Mutations in a minibinder against a bacterial NrfB-like protein

The target was a bacterial cytochrome c-type protein NrfB-like domain-containing protein.

Target sequence: MSRNTWRTVLGAATLVCLMSFSPANADNSAAPNINQDPCLKCHKRNGTMQGVHGNEQLQLSCSNCHGEKGIHPRKPNDIMVFTTDITLPPLEANQRCWQCHDATTLGEQAWFHNMHANKLYCWSCHQLHPQDDPALQPPSSQVCRRCHAEQSQALQEVDHG

Starting minibinder sequence: PYNFLEAIENGAKSFLVKVEGIKDLLSKEQKLEVIFLLFLIMDDVDDPQDVKDEIQDMINKLQ

In silico complex, binder last:
Amino acid sequence: MSRNTWRTVLGAATLVCLMSFSPANADNSAAPNINQDPCLKCHKRNGTMQGVHGNEQLQLSCSNCHGEKGIHPRKPNDIMVFTTDITLPPLEANQRCWQCHDATTLGEQAWFHNMHANKLYCWSCHQLHPQDDPALQPPSSQVCRRCHAEQSQALQEVDHG
Amino acid sequence: PYNFLEAIENGAKSFLVKVEGIKDLLSKEQKLEVIFLLFLIMDDVDDPQDVKDEIQDMINKLQ
Repeated sequence: MSRNTWRTVLGAATLVCLMSFSPANADNSAAPNINQDPCLKCHKRNGTMQGVHGNEQLQLSCSNCHGEKGIHPRKPNDIMVFTTDITLPPLEANQRCWQCHDATTLGEQAWFHNMHANKLYCWSCHQLHPQDDPALQPPSSQVCRRCHAEQSQALQEVDHG
Repeated sequence: PYNFLEAIENGAKSFLVKVEGIKDLLSKEQKLEVIFLLFLIMDDVDDPQDVKDEIQDMINKLQ
């Protein structure tokens, strides 16, 4: 029930997808590689996936997160941006992550995933494009206290009382 | 579909069971950290009030 179980399942699914494509797609198409994605022809500075999703064995594309290009850059389009000022509610927007990151498993690994699921976006804490995602480190209470100052103050009263 | 409200309530109850089992083994510093987490959980449990009362009960036991 650890993150290793989730990663093992994704790894196996990736390999199966590769094998499934070979017979039906016997053209010379290469498997998806997010850091060779056509989107990078325009998004060279900010589009590179330096984090764990940049692993070519995962066979990810930019559209797995951002949606299909469609008529982009023309508007309106369905490209999803991962800022916190979007109009889509967290429960709907977070579905983009839960397609691969099972919500039950995330809640079992860390209870605060359940507590924030309807209040914050996954990217309110996680950084995916940079090489390091500080939210993947074992959390100290100091991380929580940056936002939960009221509870941090209440704890000081308990400690000195 | 996944019921996050039910998961939050069940997670809070599961956490309380774990704390009850180890509370007498915790140092003062560890008890303060658990109290802090219980404050956070109590703010996110909208309903029912009996879960909030159980959380407050554990906070009182750790003090």

All structures and binding effects described here were predicted by computation, and none was measured.

The first candidate, F4V/L37M, showed far better predicted binding than the starting design. In the binder's first helix, F4 had rested against target L91, W98, A103 and A117. The smaller valine kept L91 and reached N118, while binder Y2 took over W98 and A117 and binder A7 met target N114. In the second helix, M37 lay against target W111 as the leucine had. Removing the ring may have let its neighbours settle closer, although neither mutation was tested alone. Both were carried into the working design.

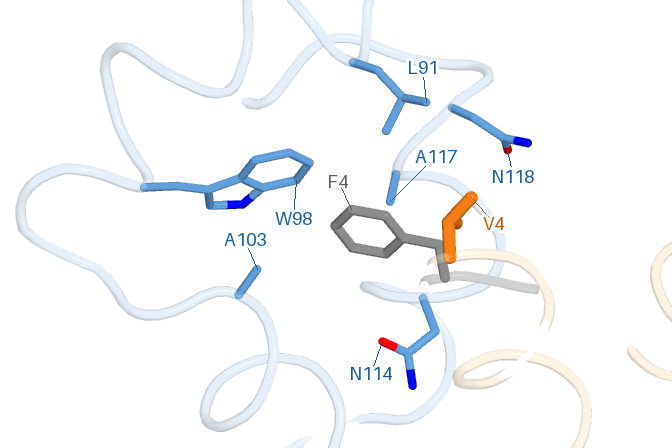
F4V near target L91, W98, A103, N114, A117 and N118, with the old side chain gray, the new one orange and target residues blue. These views use one predicted model apiece and draw its polar contacts as dashes; some don't hold up in repeat predictions, and the text doesn't count them.

For L32G, the model expected binding to fall. L32, in the second helix, had leaned on target L155 and D159, whereas glycine made no lasting contact. Binder I35 also parted from L155, and binder K28 lost its salt bridge to D159, suggesting that the leucine helped seat this end of the helix. L32 was retained.

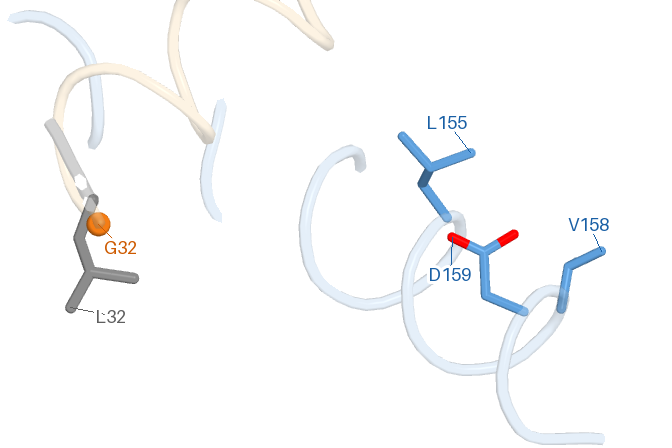
L32G beside target L155, V158 and D159.

The predicted change in binding for F39E was a decrease. The ring of F39, further along the same helix, had covered target Q151, A154, L155 and V158, and glutamate held none of them. A charged group was probably a poor match for this largely nonpolar helical face, and F39 stayed.

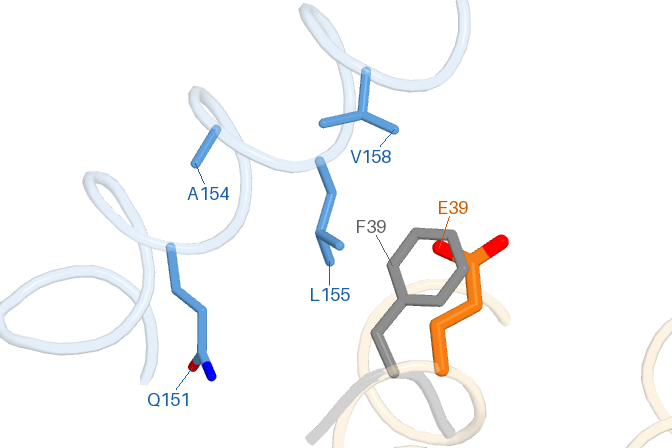
F39E facing target Q151, A154, L155 and V158.

With I41G, modelled engagement with the target faded sharply. I41 had pressed from the second helix against target W111 and M115, which glycine only grazed. Losing the side chain likely left a hydrophobic gap, and glycine's flexibility may also have loosened the helix. The mutation was dropped.

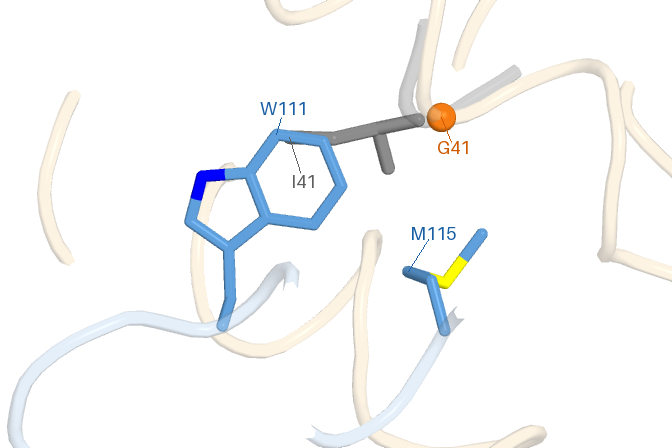
I41G next to target W111 and M115.

I35F/D43F was predicted to render the binder far less potent at binding than the working design. Both positions lay in the second helix, where I35 had touched target L155 and D43 had formed a hydrogen bond with target Q151. The candidate could not be placed reliably on the target, so its contacts offered no explanation, and neither ring could be blamed alone. Both were discarded.

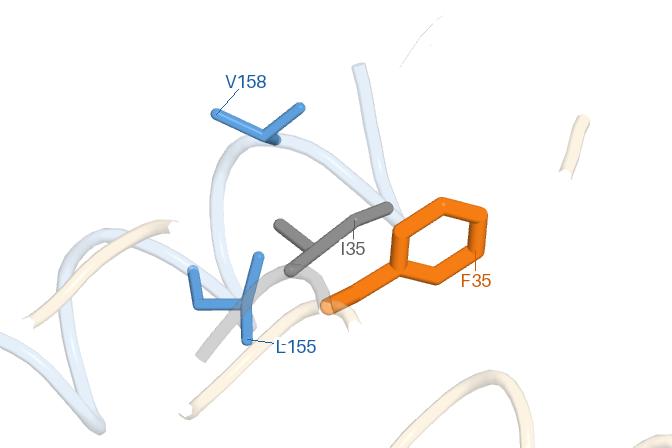
I35F near target L155 and V158.

The A7N candidate showed reduced binding in the prediction. Asparagine preserved the backbone hydrogen bond from this first-helix position to target N114, but not alanine's snug fit against that residue. Binder Y2 also slipped from target W98 and T104. A larger polar side chain apparently disturbed a close approach, and alanine was kept.

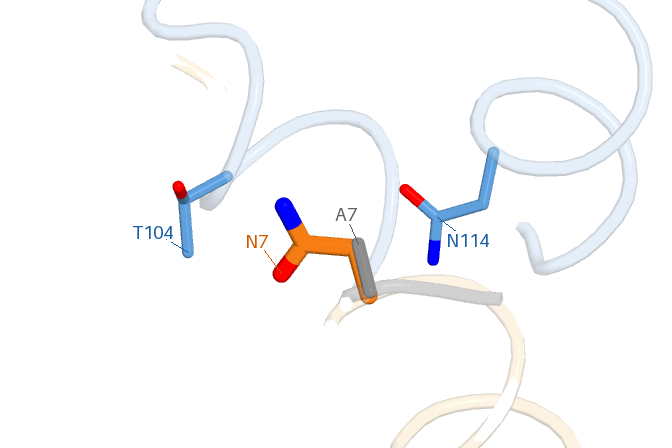
A7N with target T104 and N114.

The I8L candidate had poorer predicted binding. Leucine met target N114 and M115 from the first helix, just as isoleucine had, and binder D46 even gained a salt bridge to target K119. The contacts did not account for the decline, and I8 remained in place.

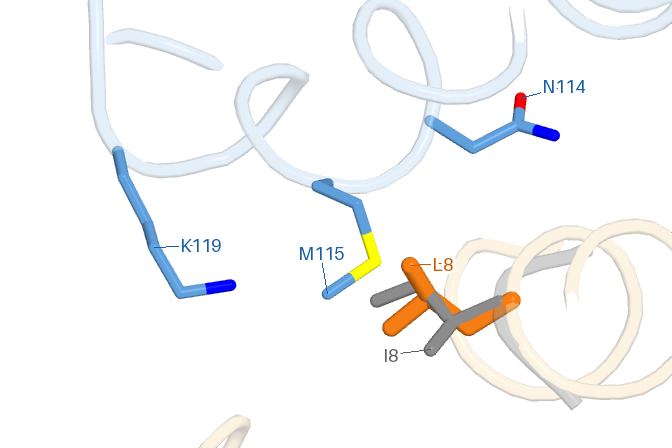
I8L near target N114, M115 and K119.

For L5V, the model expected binding to hold. L5, in the first helix, had only brushed target N118, and valine had no persistent partner. The position seemed too peripheral for this shortening to matter, and the working design was left as it was.

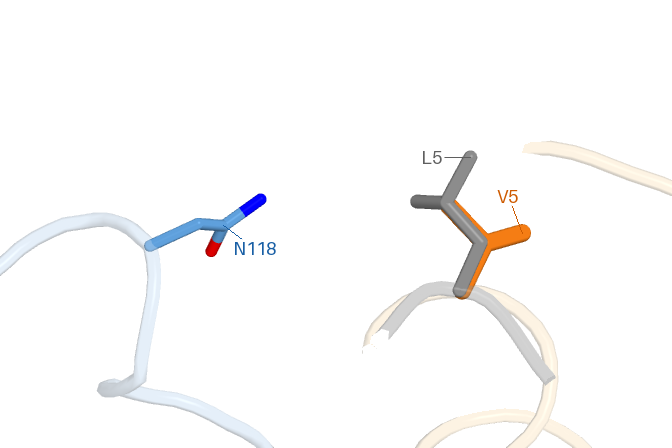
L5V beside target N118.

The computed change in binding for D47V was a large increase. The loop aspartate had made no regular contact, and valine merely skimmed target M115. Neighbouring binder D46, however, gained a hydrogen bond to target N118 and a salt bridge to K119, while binder Y2 and I8 lost their hold on target N114. Removing a charge from this acidic loop may have positioned D46 better, though the salt bridge alone had not been enough in I8L. D47V joined the working design.

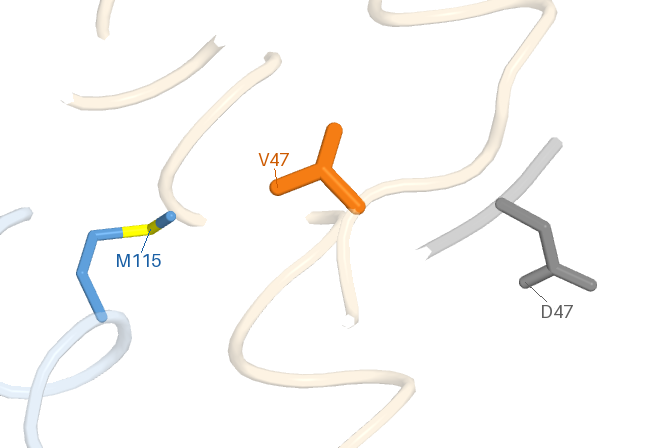
D47V near target M115, with the old binder laid onto the new pose.

With F15I, predicted engagement with the target intensified. Both side chains reached from the first helix to target W111, but the contacts around them shifted. Binder Y2 recovered target T104 and its hydrogen bond to N114, and binder I8 returned to N114, while A7 gave up its backbone hydrogen bond there. The more compact residue perhaps let the helix sit more comfortably. F15I was carried forward.

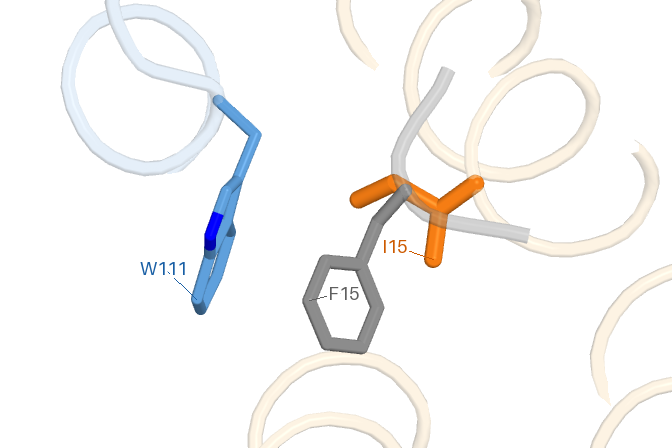
F15I against target W111.

A7L/Q63M was expected to make the binder less potent at binding. At the chain's end, methionine touched target V158 as glutamine had. L7 kept contact with target N114 and restored the backbone hydrogen bond, but binder Y2 left target T104, N114 and A117 for hydrogen bonds with D102 and the backbone of A103. That exchange may have been unfavorable, although this candidate could not separate the two mutations. Neither was kept.

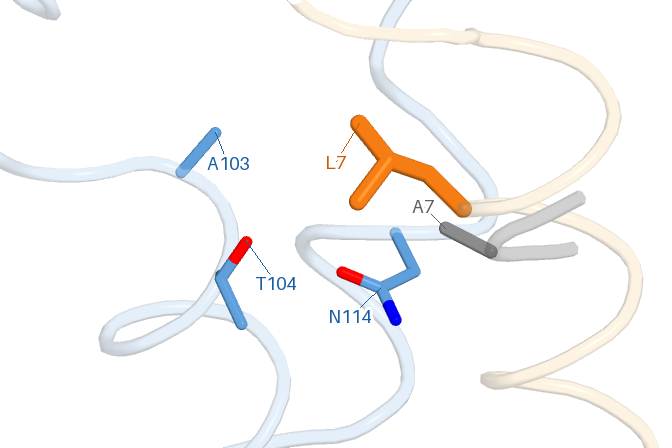
A7L near target A103, T104 and N114.

The Y2N/F36M candidate showed greatly reduced binding in the model. Y2, in the binder's opening loop, had nestled among target W98, A103, T104 and A117 and hydrogen-bonded to N114, all of which asparagine lost. In the second helix, methionine retained F36's contacts with target Q151, S152 and L155 but not those with S141, C144 and R145. Removing both rings probably weakened two separate parts of the interface, though the share of each was unknown. Both mutations were dropped.

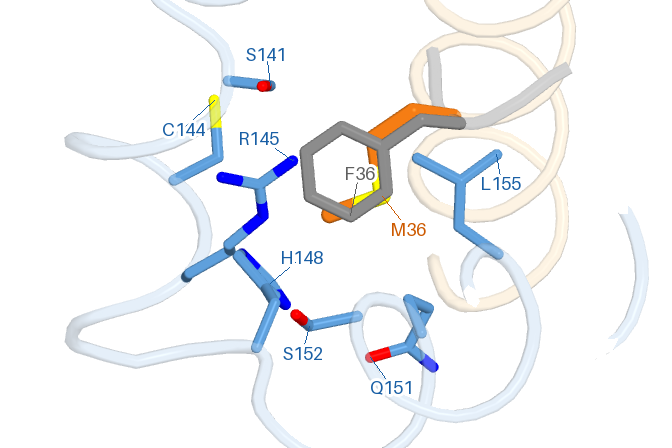
F36M among target S141, C144, R145, H148, Q151, S152 and L155.

Y2E, made in the unchanged working design, gave poorer predicted binding. Glutamate held none of the tyrosine's partners, and binder A7 lost touch with target N114. This single mutation showed that position 2 mattered in its own right, probably because a ring could cover the patch around target W98 and A117 while a carboxylate preferred water. Y2 was retained.

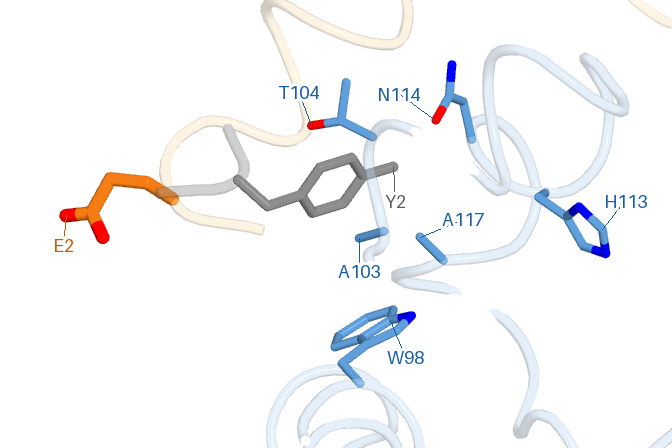
Y2E near target W98, A103, T104, H113, N114 and A117.

For Y2H, the model expected binding to fall. Histidine found no stable contact, and although binder V4 reached target A117, binder A7 again parted from target N114. Aromatic character alone thus seemed insufficient: like asparagine and glutamate, histidine lacked tyrosine's reach and broad nonpolar face. The candidate was set aside.

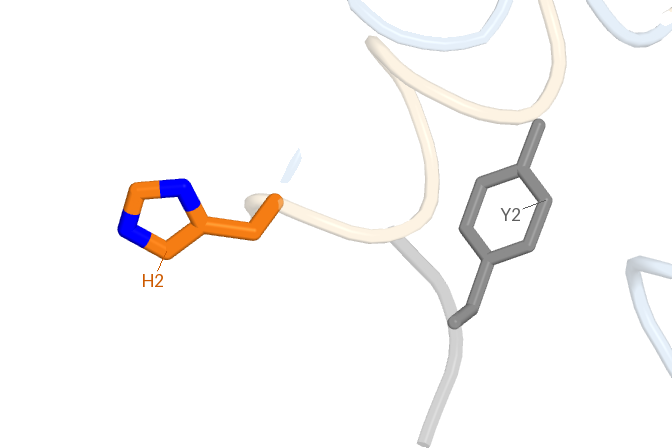
Y2H with the old binder laid onto the new pose and no target residue close enough to be drawn.

The predicted change in binding for A7L alone was a decrease. Leucine still met target N114, but binder Y2 again exchanged target T104, N114 and A117 for hydrogen bonds to D102 and the A103 backbone. Neither the shift nor the decline therefore required Q63M. Together with A7N, this suggested that extra bulk at position 7 displaced the tyrosine, and alanine stayed.

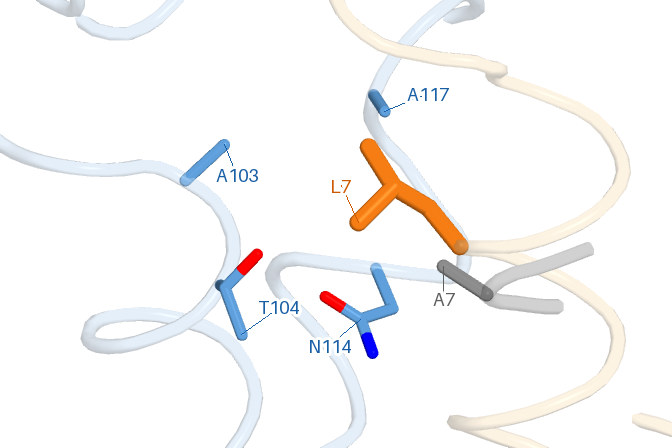
A7L with target A103, T104, N114 and A117.

With F36W/D43Y, computed engagement with the target faded steeply. Tryptophan touched the same target residues as F36, while Y43 lay against target Q151 without aspartate's hydrogen bond. Between them on the second helix, F39 lost target Q151 and A154. The larger rings may have crowded it, but their separate shares were unresolved, and both were rejected.

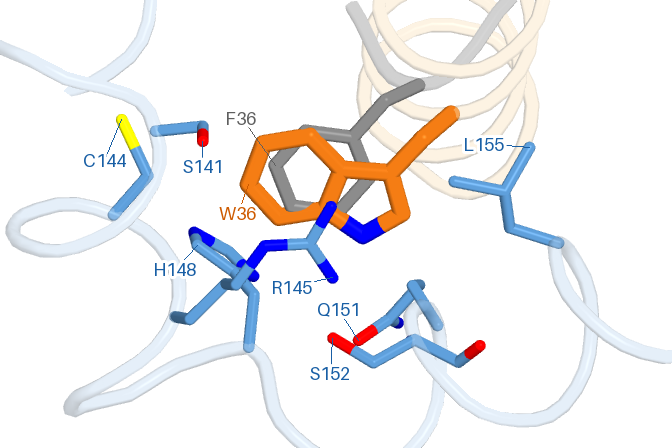
F36W among target S141, C144, R145, H148, Q151, S152 and L155.

I35Y/F36Y was predicted to leave the binder far less potent at binding. Y35 kept target L155 and added V158. Y36 formed hydrogen bonds to the backbone of target R145 and H148 but released S141 and L155, and binder Y2 lost target T104 and N114. The new bonds may not have repaid the cost of burying hydroxyl groups and shifting the fit. Neither mutation was tested alone or carried forward.

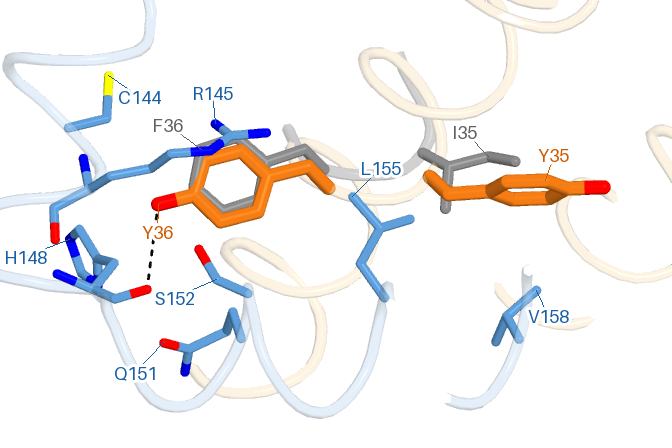
I35Y and F36Y near target C144, R145, H148, Q151, S152, L155 and V158.

The G11T candidate showed improved predicted binding. Glycine had offered the target no lasting contact from this point in the first helix. Threonine fitted against target W111 and M115 and hydrogen-bonded to N114, while binder I8 relinquished N114. With both a methyl and a hydroxyl, threonine appeared well suited to a space bordered by nonpolar side chains and an amide. G11T entered the working design.

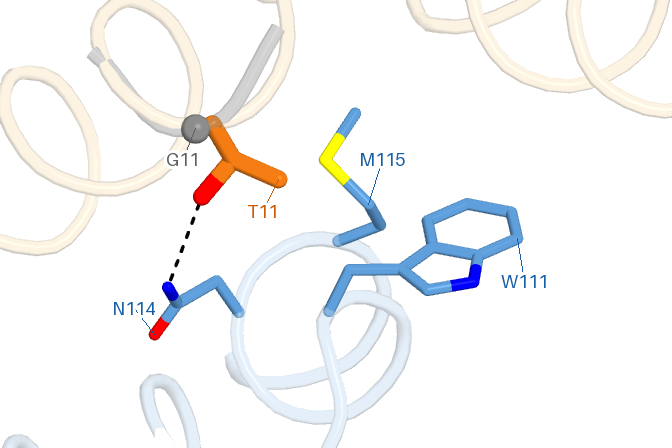
G11T beside target W111, N114 and M115.

The best design overall carried F4V/G11T/F15I/L37M/D47V and was predicted, with a confidently modelled interface, to bind far better than the start.

Final sequence: PYNVLEAIENTAKSILVKVEGIKDLLSKEQKLEVIFMLFLIMDDVDVPQDVKDEIQDMINKLQ

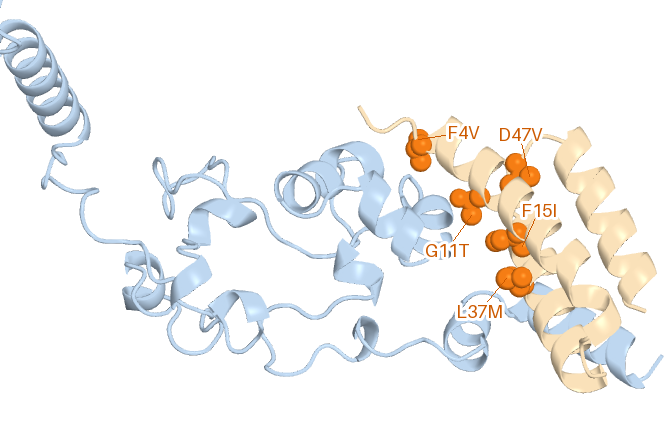
The whole final complex, with the target pale blue, the binder pale orange and side chains that differ from the start as orange spheres.

Around target W98 to A117, the predictions favored a tyrosine at binder position 2, a small alanine at 7, threonine at 11, and isoleucines at 8, 15 and 41 to cover W111 and M115. Valine at 4 and methionine at 37 were favored as a pair. Along target S141 to D159, they favored a hydrophobic binder face of L32, I35, F36, F39 and L40, edged by E33 and D43 as polar partners for target R145 and Q151, although only L32 and F39 were tested singly. In the binder's loop, the preferred arrangement had acidic D44 and D46 facing target K119, with valine at 47. The predictions disfavored glycine or charge in place of the hydrophobic contacts, smaller polar residues at 2, bulk at 7, and paired changes to larger aromatics among 35, 36 and 43, even when these brought new hydrogen bonds.